The surface our binder covers is a largely helical stretch of a Sulfitobacter glycerol-3-phosphate cytidylyltransferase, together with the loops and the edge of a strand beside it. It offers exposed hydrophobic side chains surrounded by charged and polar ones. The binder is a nanobody, numbered sequentially along its chain. All the structures and binding outcomes I describe are computational predictions, not experimental measurements.

Here is the target: MIVTSIPHRVLLTYGVFDDLGPDSTARLRRLSGLGRELIVGCATDALCRRMGRPVTTPYAVRRMRLERTRYVSRVIGQDCWDQLRTDIVNYNVSALALGTVPAGVDLGSLADIVQLLPLPGRVAPYVDTDARLAS

And here is the starting nanobody: EVQLVESGGGLVQAGGSLRLFCAASGFTVSSYSMAWLRQAPGKRREWVALISKSGRLFYADSVKDRFTISRDNAKNTVSLQMNSLKPEDTAIYFCARLSPNIEPLWGQGTQVTVSS

The two are predicted to dock like this:
Amino acid sequence: MIVTSIPHRVLLTYGVFDDLGPDSTARLRRLSGLGRELIVGCATDALCRRMGRPVTTPYAVRRMRLERTRYVSRVIGQDCWDQLRTDIVNYNVSALALGTVPAGVDLGSLADIVQLLPLPGRVAPYVDTDARLAS
Amino acid sequence: EVQLVESGGGLVQAGGSLRLFCAASGFTVSSYSMAWLRQAPGKRREWVALISKSGRLFYADSVKDRFTISRDNAKNTVSLQMNSLKPEDTAIYFCARLSPNIEPLWGQGTQVTVSS
């Protein structure tokens, strides 16, 4: 198979991944096609509690399942949203594909250091497209 | 040749102040987002402060109100003013150039040690 367009070096997405069913796997596959590497930040159990997101699978298991997924190049732990800028710089991230983010997380301020992409199958609430802006 | 060189690190007592400098060559600092990160012994490197191309300032919660990032376009430098220093600020501090289109450029780092 010839891949004719891979616009990004490293993509980062965050998620809980309480299960890893066909929909989640298909989303990871589509993301992996947008860049050379796909890094997945797996929310820790503590972060899930702070976000009010109940989980049935412990973080260690959720992370291990992601690490075994052929589309995922690296799994990192997400302990807080403040780490987003750290992860971008430390892992040489060129693009973000995030779903809903907590209030107070300013994705627009990151456009200077990463390209913001919609999450496949859903439009990210903070993606803003302006066809009149160049560069 | 493109590079970043940090300076200004040293030993300082808790409560004291220190100013770090990042000198850039081979590119213009105002054309990129510039950041400071730090790495304490036994910990992963963490983001500290960022100044965007447009001049917006962002700080990690742990340093907010104590540290100030600034840019001097005439000298082509970025600096980090660190006030009210605590022992937990002890780390190697790195300057970085960031862009969505190219790999980050890193300096070699400068050691900051805060004694109690």

At the outset, the nanobody's framework lies along the target's helix. Binder L37 and W106 touch target V89, binder W47 covers target R85 and T86, and binder R44 forms a salt bridge with target D87. CDR2 and CDR3 reach toward the target's loop around I113. We compare each mutant with the best design so far, which I call the template.

We begin with L50F in CDR2, plus P100Y and P104Q in CDR3, and the modelled interface improves. F50 touches target I113, as the leucine did. Y100 keeps the proline's contacts with target D112, I113 and V114, extends to S94 and Q115, and hydrogen-bonds to R9 and the backbone of I113. Where P104 only rested against target N92, Q104 also donates hydrogen bonds to the backbone of I88 and V89. Proline has no backbone NH or polar side chain, so replacing it plausibly helps, but we cannot divide the credit. All three mutations enter the template.

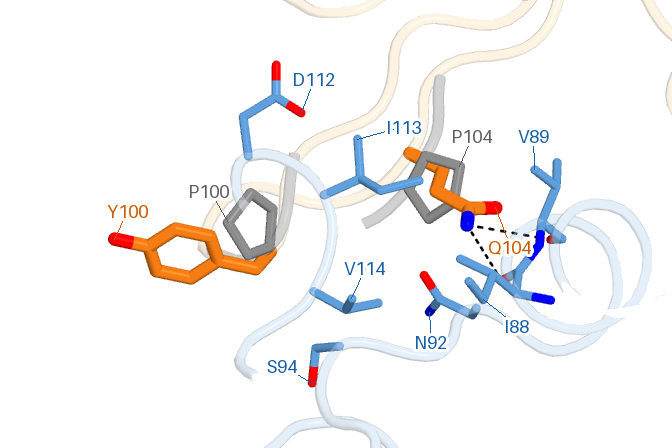
P100Y and P104Q near target I88, V89, N92 and D112 to V114, with old side chains in gray, new ones in orange and target residues in blue. Dashes in these pictures mark polar contacts in a single prediction; the discussion ignores those that don't recur across predictions.

Q104Y is predicted to destabilize the complex. The tyrosine still touches target V89 and N92 and bonds to the backbone of I88, but it trades the bond to V89 for one to V93. Binder W47 also loses a hydrogen bond to target D82. A rigid ring may fit less easily at the end of this helix, and we keep glutamine.

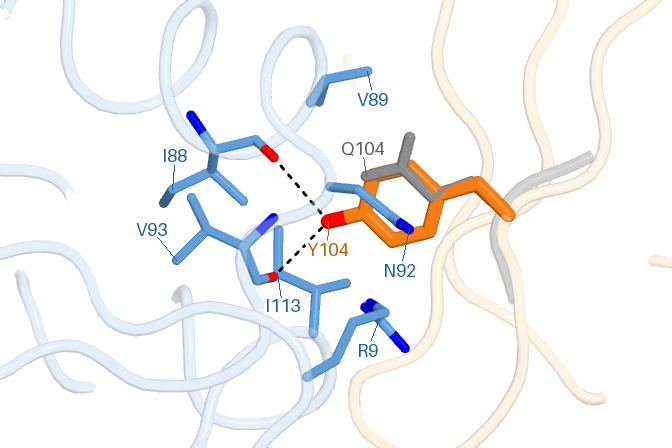
Q104Y with target I88, V89, N92 and V93.

With Q104M, predicted binding is essentially unchanged. Methionine gives up the glutamine's hydrogen bonds and simply lies against target I88, V89 and N92. Taken with the tyrosine, this suggests that a slender, flexible shape matters more here than those bonds. The template stays as it is.

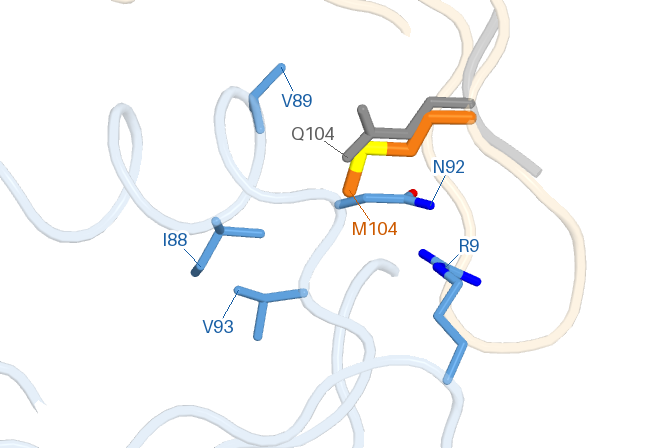
Q104M with target I88, V89, N92 and V93.

Next come S33K in CDR1, F58R in CDR2 and I102L in CDR3, and this mutant is predicted to bind far worse. In the template, S33 hydrogen-bonds to target D112, F58 lies on R85 and S109, and the backbone of I102 bonds to R9. The mutant cannot be placed reliably, so we have no new contacts to read. An arginine facing target R85 could be repelled, but any of the three might be responsible, and none is kept.

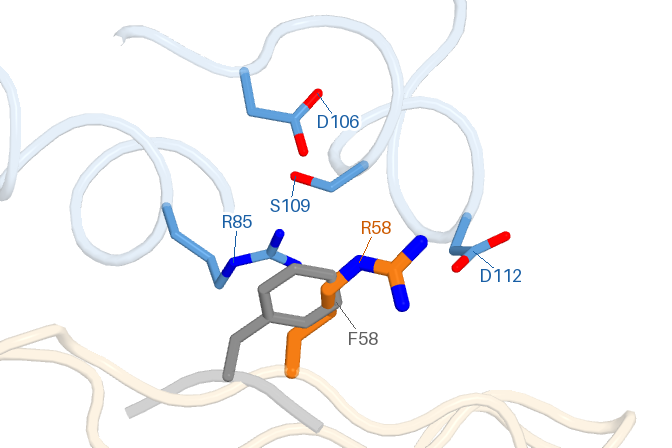
F58R with target R85, D106, S109 and D112.

S33T is predicted to stabilize the complex. Threonine retains the serine's hydrogen bond to target D112 and adds contact with I113, although binder Y100 loses touch with target S94 and D112. The likely advantage is the extra methyl group, which offers a little hydrophobic surface to the isoleucine while the hydroxyl still serves the aspartate. T33 joins the template.

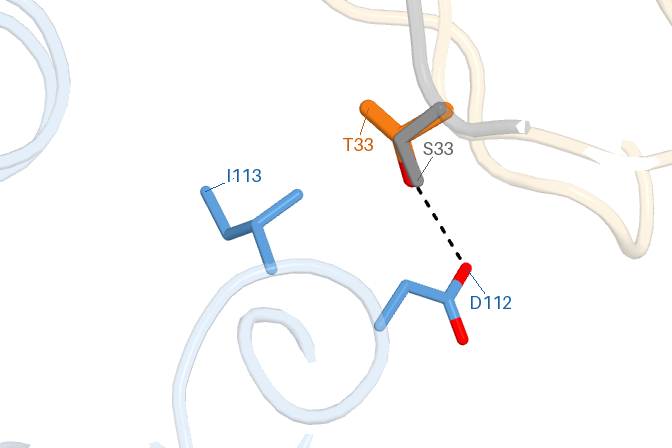
S33T with target D112 and I113.

When we restore the original leucine with F50L, the modelled interface deteriorates sharply. The phenylalanine spans target R85 and I113, whereas leucine only grazes R85. Binder W47 also loses its hold on target D82, and new contacts from CDR3 do not make up the difference. This isolates one of our opening mutations, and suggests that the broad ring fills a space leucine cannot. F50 stays.

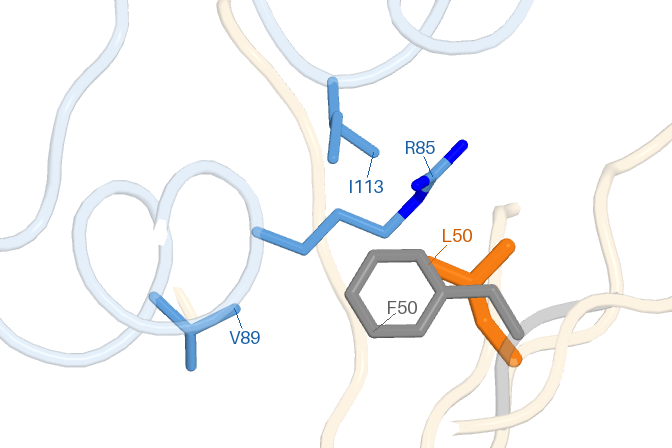
F50L with target R85, V89 and I113.

The combination of K53R and F58N in CDR2 with L98D in CDR3 is predicted to destabilize the complex severely. Before the change, K53 contacts target D112, F58 covers R85 and S109, and L98 sits against V89 and I113. Afterwards, no dependable binding geometry emerges. Putting a carboxylate between two hydrophobic side chains should be costly, so L98D is a suspect, though it is not tested alone. We discard all three.

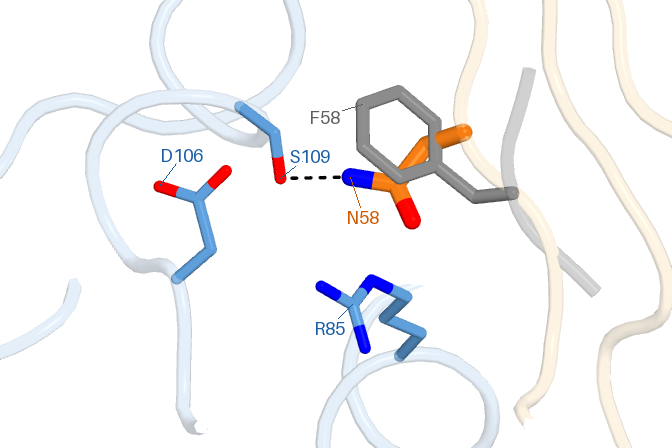
F58N with target R85, D106 and S109.

F58E leaves the modelled interface about as good as before. The ring's contacts give way to a salt bridge with target R85 and a hydrogen bond to S109. However, the glutamate also comes close to the like charge of target D106, and binder W47 loses contact with target D82. The gains and losses seem to cancel, and the template keeps phenylalanine.

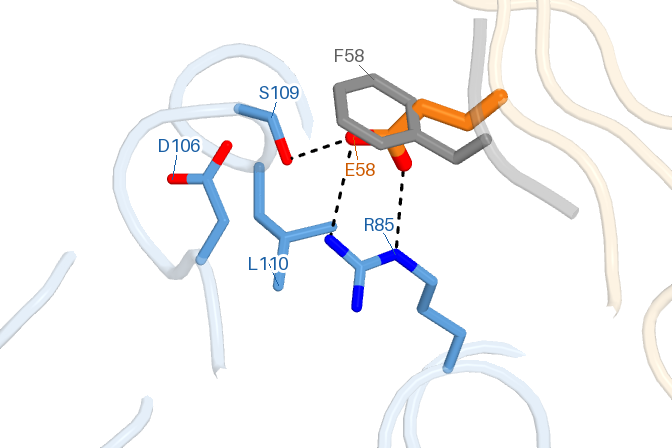
F58E with target R85, D106, S109 and L110.

For Y100H, the prediction is likewise neither better nor worse. Histidine preserves the tyrosine's main-chain hydrogen bond with target D112 and its contacts with I113 and V114, touching D112 in place of Q115. A smaller ring apparently covers this loop well enough, so the reach to Q115 looks dispensable. We continue with tyrosine.

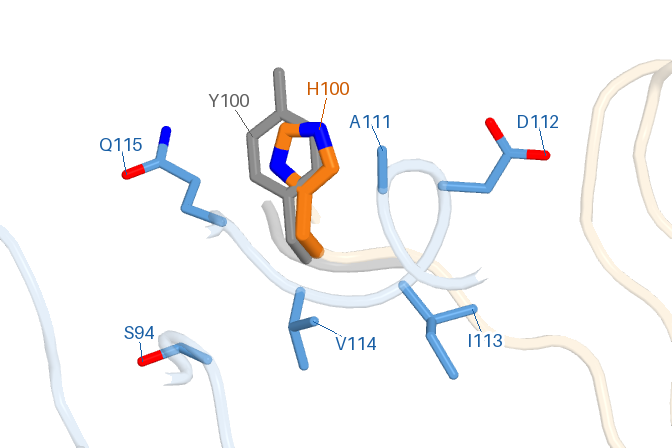
Y100H with target D112, I113, V114 and Q115.

On its own, K53T is predicted to bind much worse. The lysine lies against target D112 and hydrogen-bonds to it through its own backbone. In the mutant the nanobody shifts, and the threonine ends up bonding to target D19 and touching G21 and P22, while binder Q104 loses its bond to the backbone of target V89. A long, positive side chain beside the acidic D112 may help fix the binder's orientation. K53 is retained.

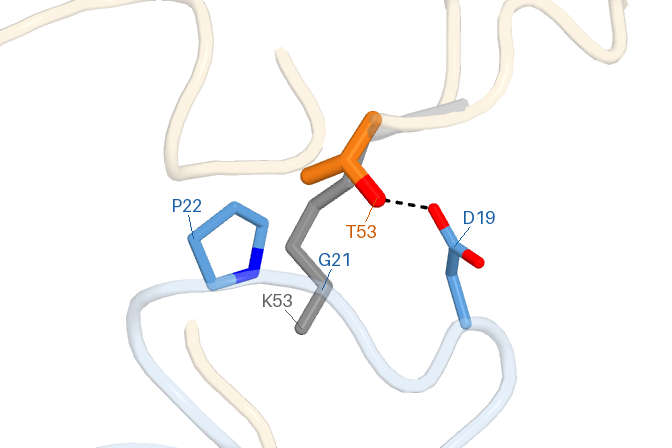
K53T with target D19, G21 and P22, the old binder being superimposed on the new pose.

With S99R in CDR3, the modelled interface improves. The serine only brushes target R9, D112 and I113, and the arginine only brushes D112 and I113, so the local contacts do not explain the result. Elsewhere, the backbone of binder D61 gains a hydrogen bond to target D82 and binder Q104 gains one to N92, while binder W47 loses one to D82. The effect may be indirect, or a loose attraction to D112. We carry R99 forward.

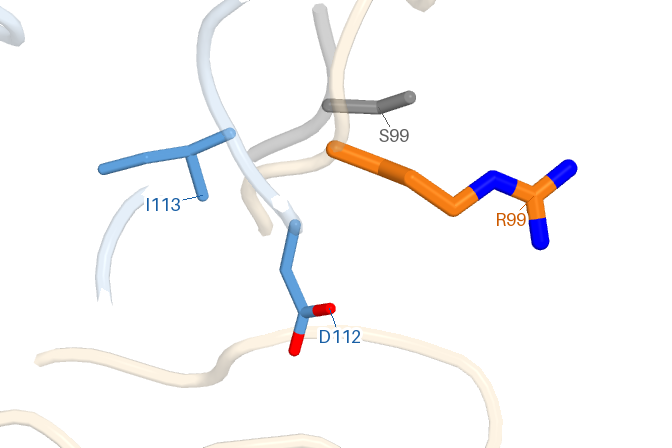
S99R with target D112 and I113.

Now take F50A and R56Y in CDR2 with Q104H in CDR3, which together are predicted to destabilize the complex greatly. They remove the ring lying on target R85, a salt bridge to D106, and the glutamine that bonds to V89 and N92. The model finds no convincing placement for this mutant. Shrinking position 50 and putting a ring at 104 both echo earlier setbacks, but their shares are unknown. The template is unchanged.

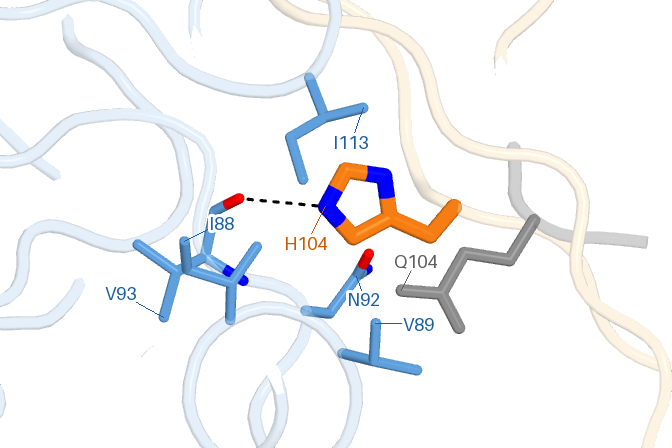
Q104H with target I88, V89, N92 and V93.

S52N and R56N in CDR2, combined with Y100D, make the modelled interface deteriorate markedly. Position 52 remains at the fringe of target D112. N56 loses the arginine's salt bridge to target D106 and finds no lasting partner. D100 gives up the tyrosine's main-chain bond and its coverage of target I113 to Q115, and merely skims D112, whose charge it shares. Either loss could matter, and we adopt none of these mutations.

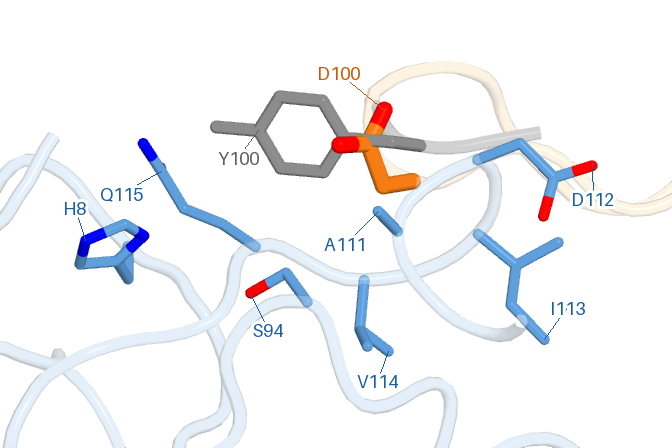
Y100D with target D112, I113, V114 and Q115.

F58W is predicted to bind far worse. Phenylalanine fits against target R85 and S109, but with tryptophan the complex has no well-defined arrangement. Since glutamate is tolerated here, aromatic character seems optional, and the larger indole may simply lack room. We leave F58 in place.

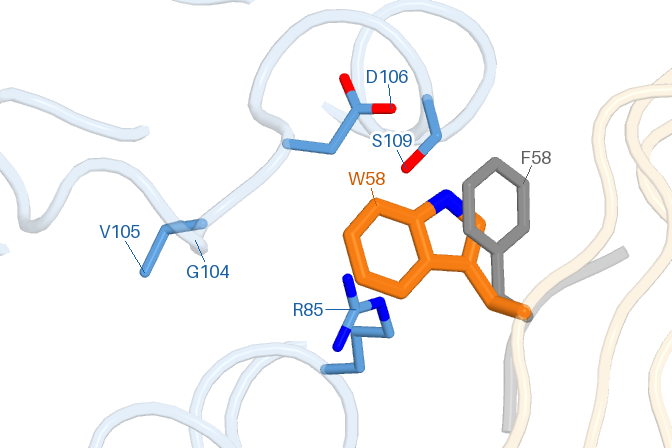
F58W with target R85, D106 and S109.

S52D makes no appreciable difference to predicted binding. The serine hardly reaches target D112, and the aspartate brings a negative charge near it without forming a favorable contact. Perhaps this position is exposed enough for water to screen the repulsion. The template keeps its serine.

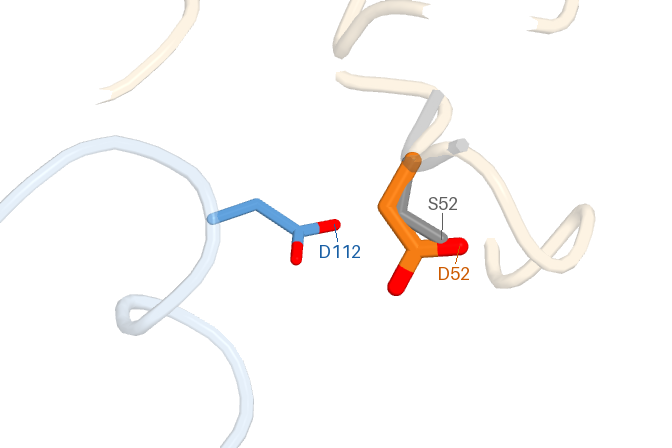
S52D with target D112.

Reverting three positions with T33S, R99S and Y100P is predicted to destabilize the complex substantially. S33 loses the threonine's firm contact with target I113, and position 99 remains peripheral. Proline still lies along target D112 to Q115, but the tyrosine's hydrogen bonds to D112 and Q115 are gone. Binder D61 also leaves target D82, and binder Q104 loses its bond to V89. The result fits the earlier gains at 33 and 99, without telling us the proline's own cost. These reversions are dropped.

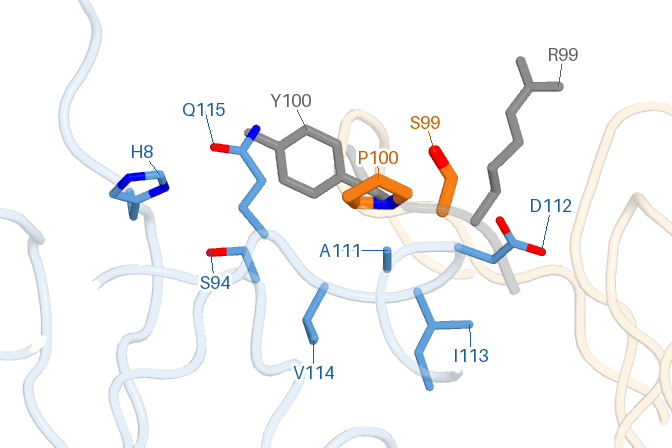
Y100P and R99S with target D112, I113, V114 and Q115.

The best design overall therefore carries S33T, L50F, S99R, P100Y and P104Q. It is predicted to bind far better than the starting nanobody, and its interface is modelled with confidence.

Here is its sequence: EVQLVESGGGLVQAGGSLRLFCAASGFTVSSYTMAWLRQAPGKRREWVAFISKSGRLFYADSVKDRFTISRDNAKNTVSLQMNSLKPEDTAIYFCARLRYNIEQLWGQGTQVTVSS

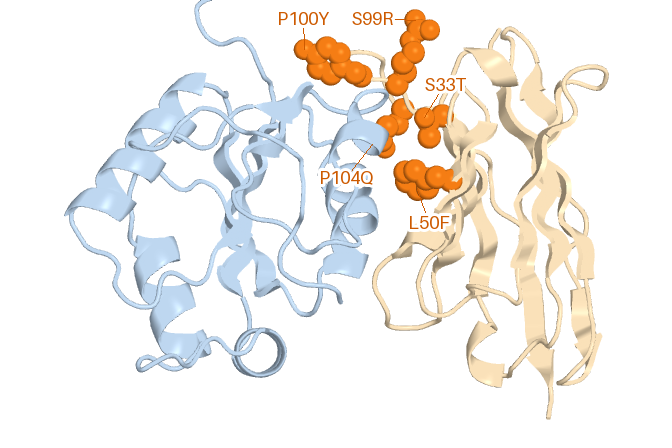
The whole final complex, with the target in pale blue, the binder in pale orange and side chains that differ from the start as orange spheres.

So what does this target want? Along its helix, the modelled interface rests on hydrophobic binder residues L37, L98 and W106 around target V89, with binder W47 over R85 and T86, R44 paired with D87, and R45 bonded to N90. None of these is varied alone. The predictions favor phenylalanine at binder position 50, phenylalanine or glutamate at 58, and a flexible glutamine or methionine at 104.

Around the target's D112 to Q115 segment, they favor threonine at binder position 33, lysine at 53, arginine at 99, and tyrosine or histidine at 100, while 52 accepts serine or aspartate. They argue against leucine at 50, threonine at 53, tryptophan at 58 and tyrosine at 104. More tentatively, because the evidence comes from combined mutations, they discourage aspartate at 98 or 100 and giving up the salt bridge between binder R56 and target D106.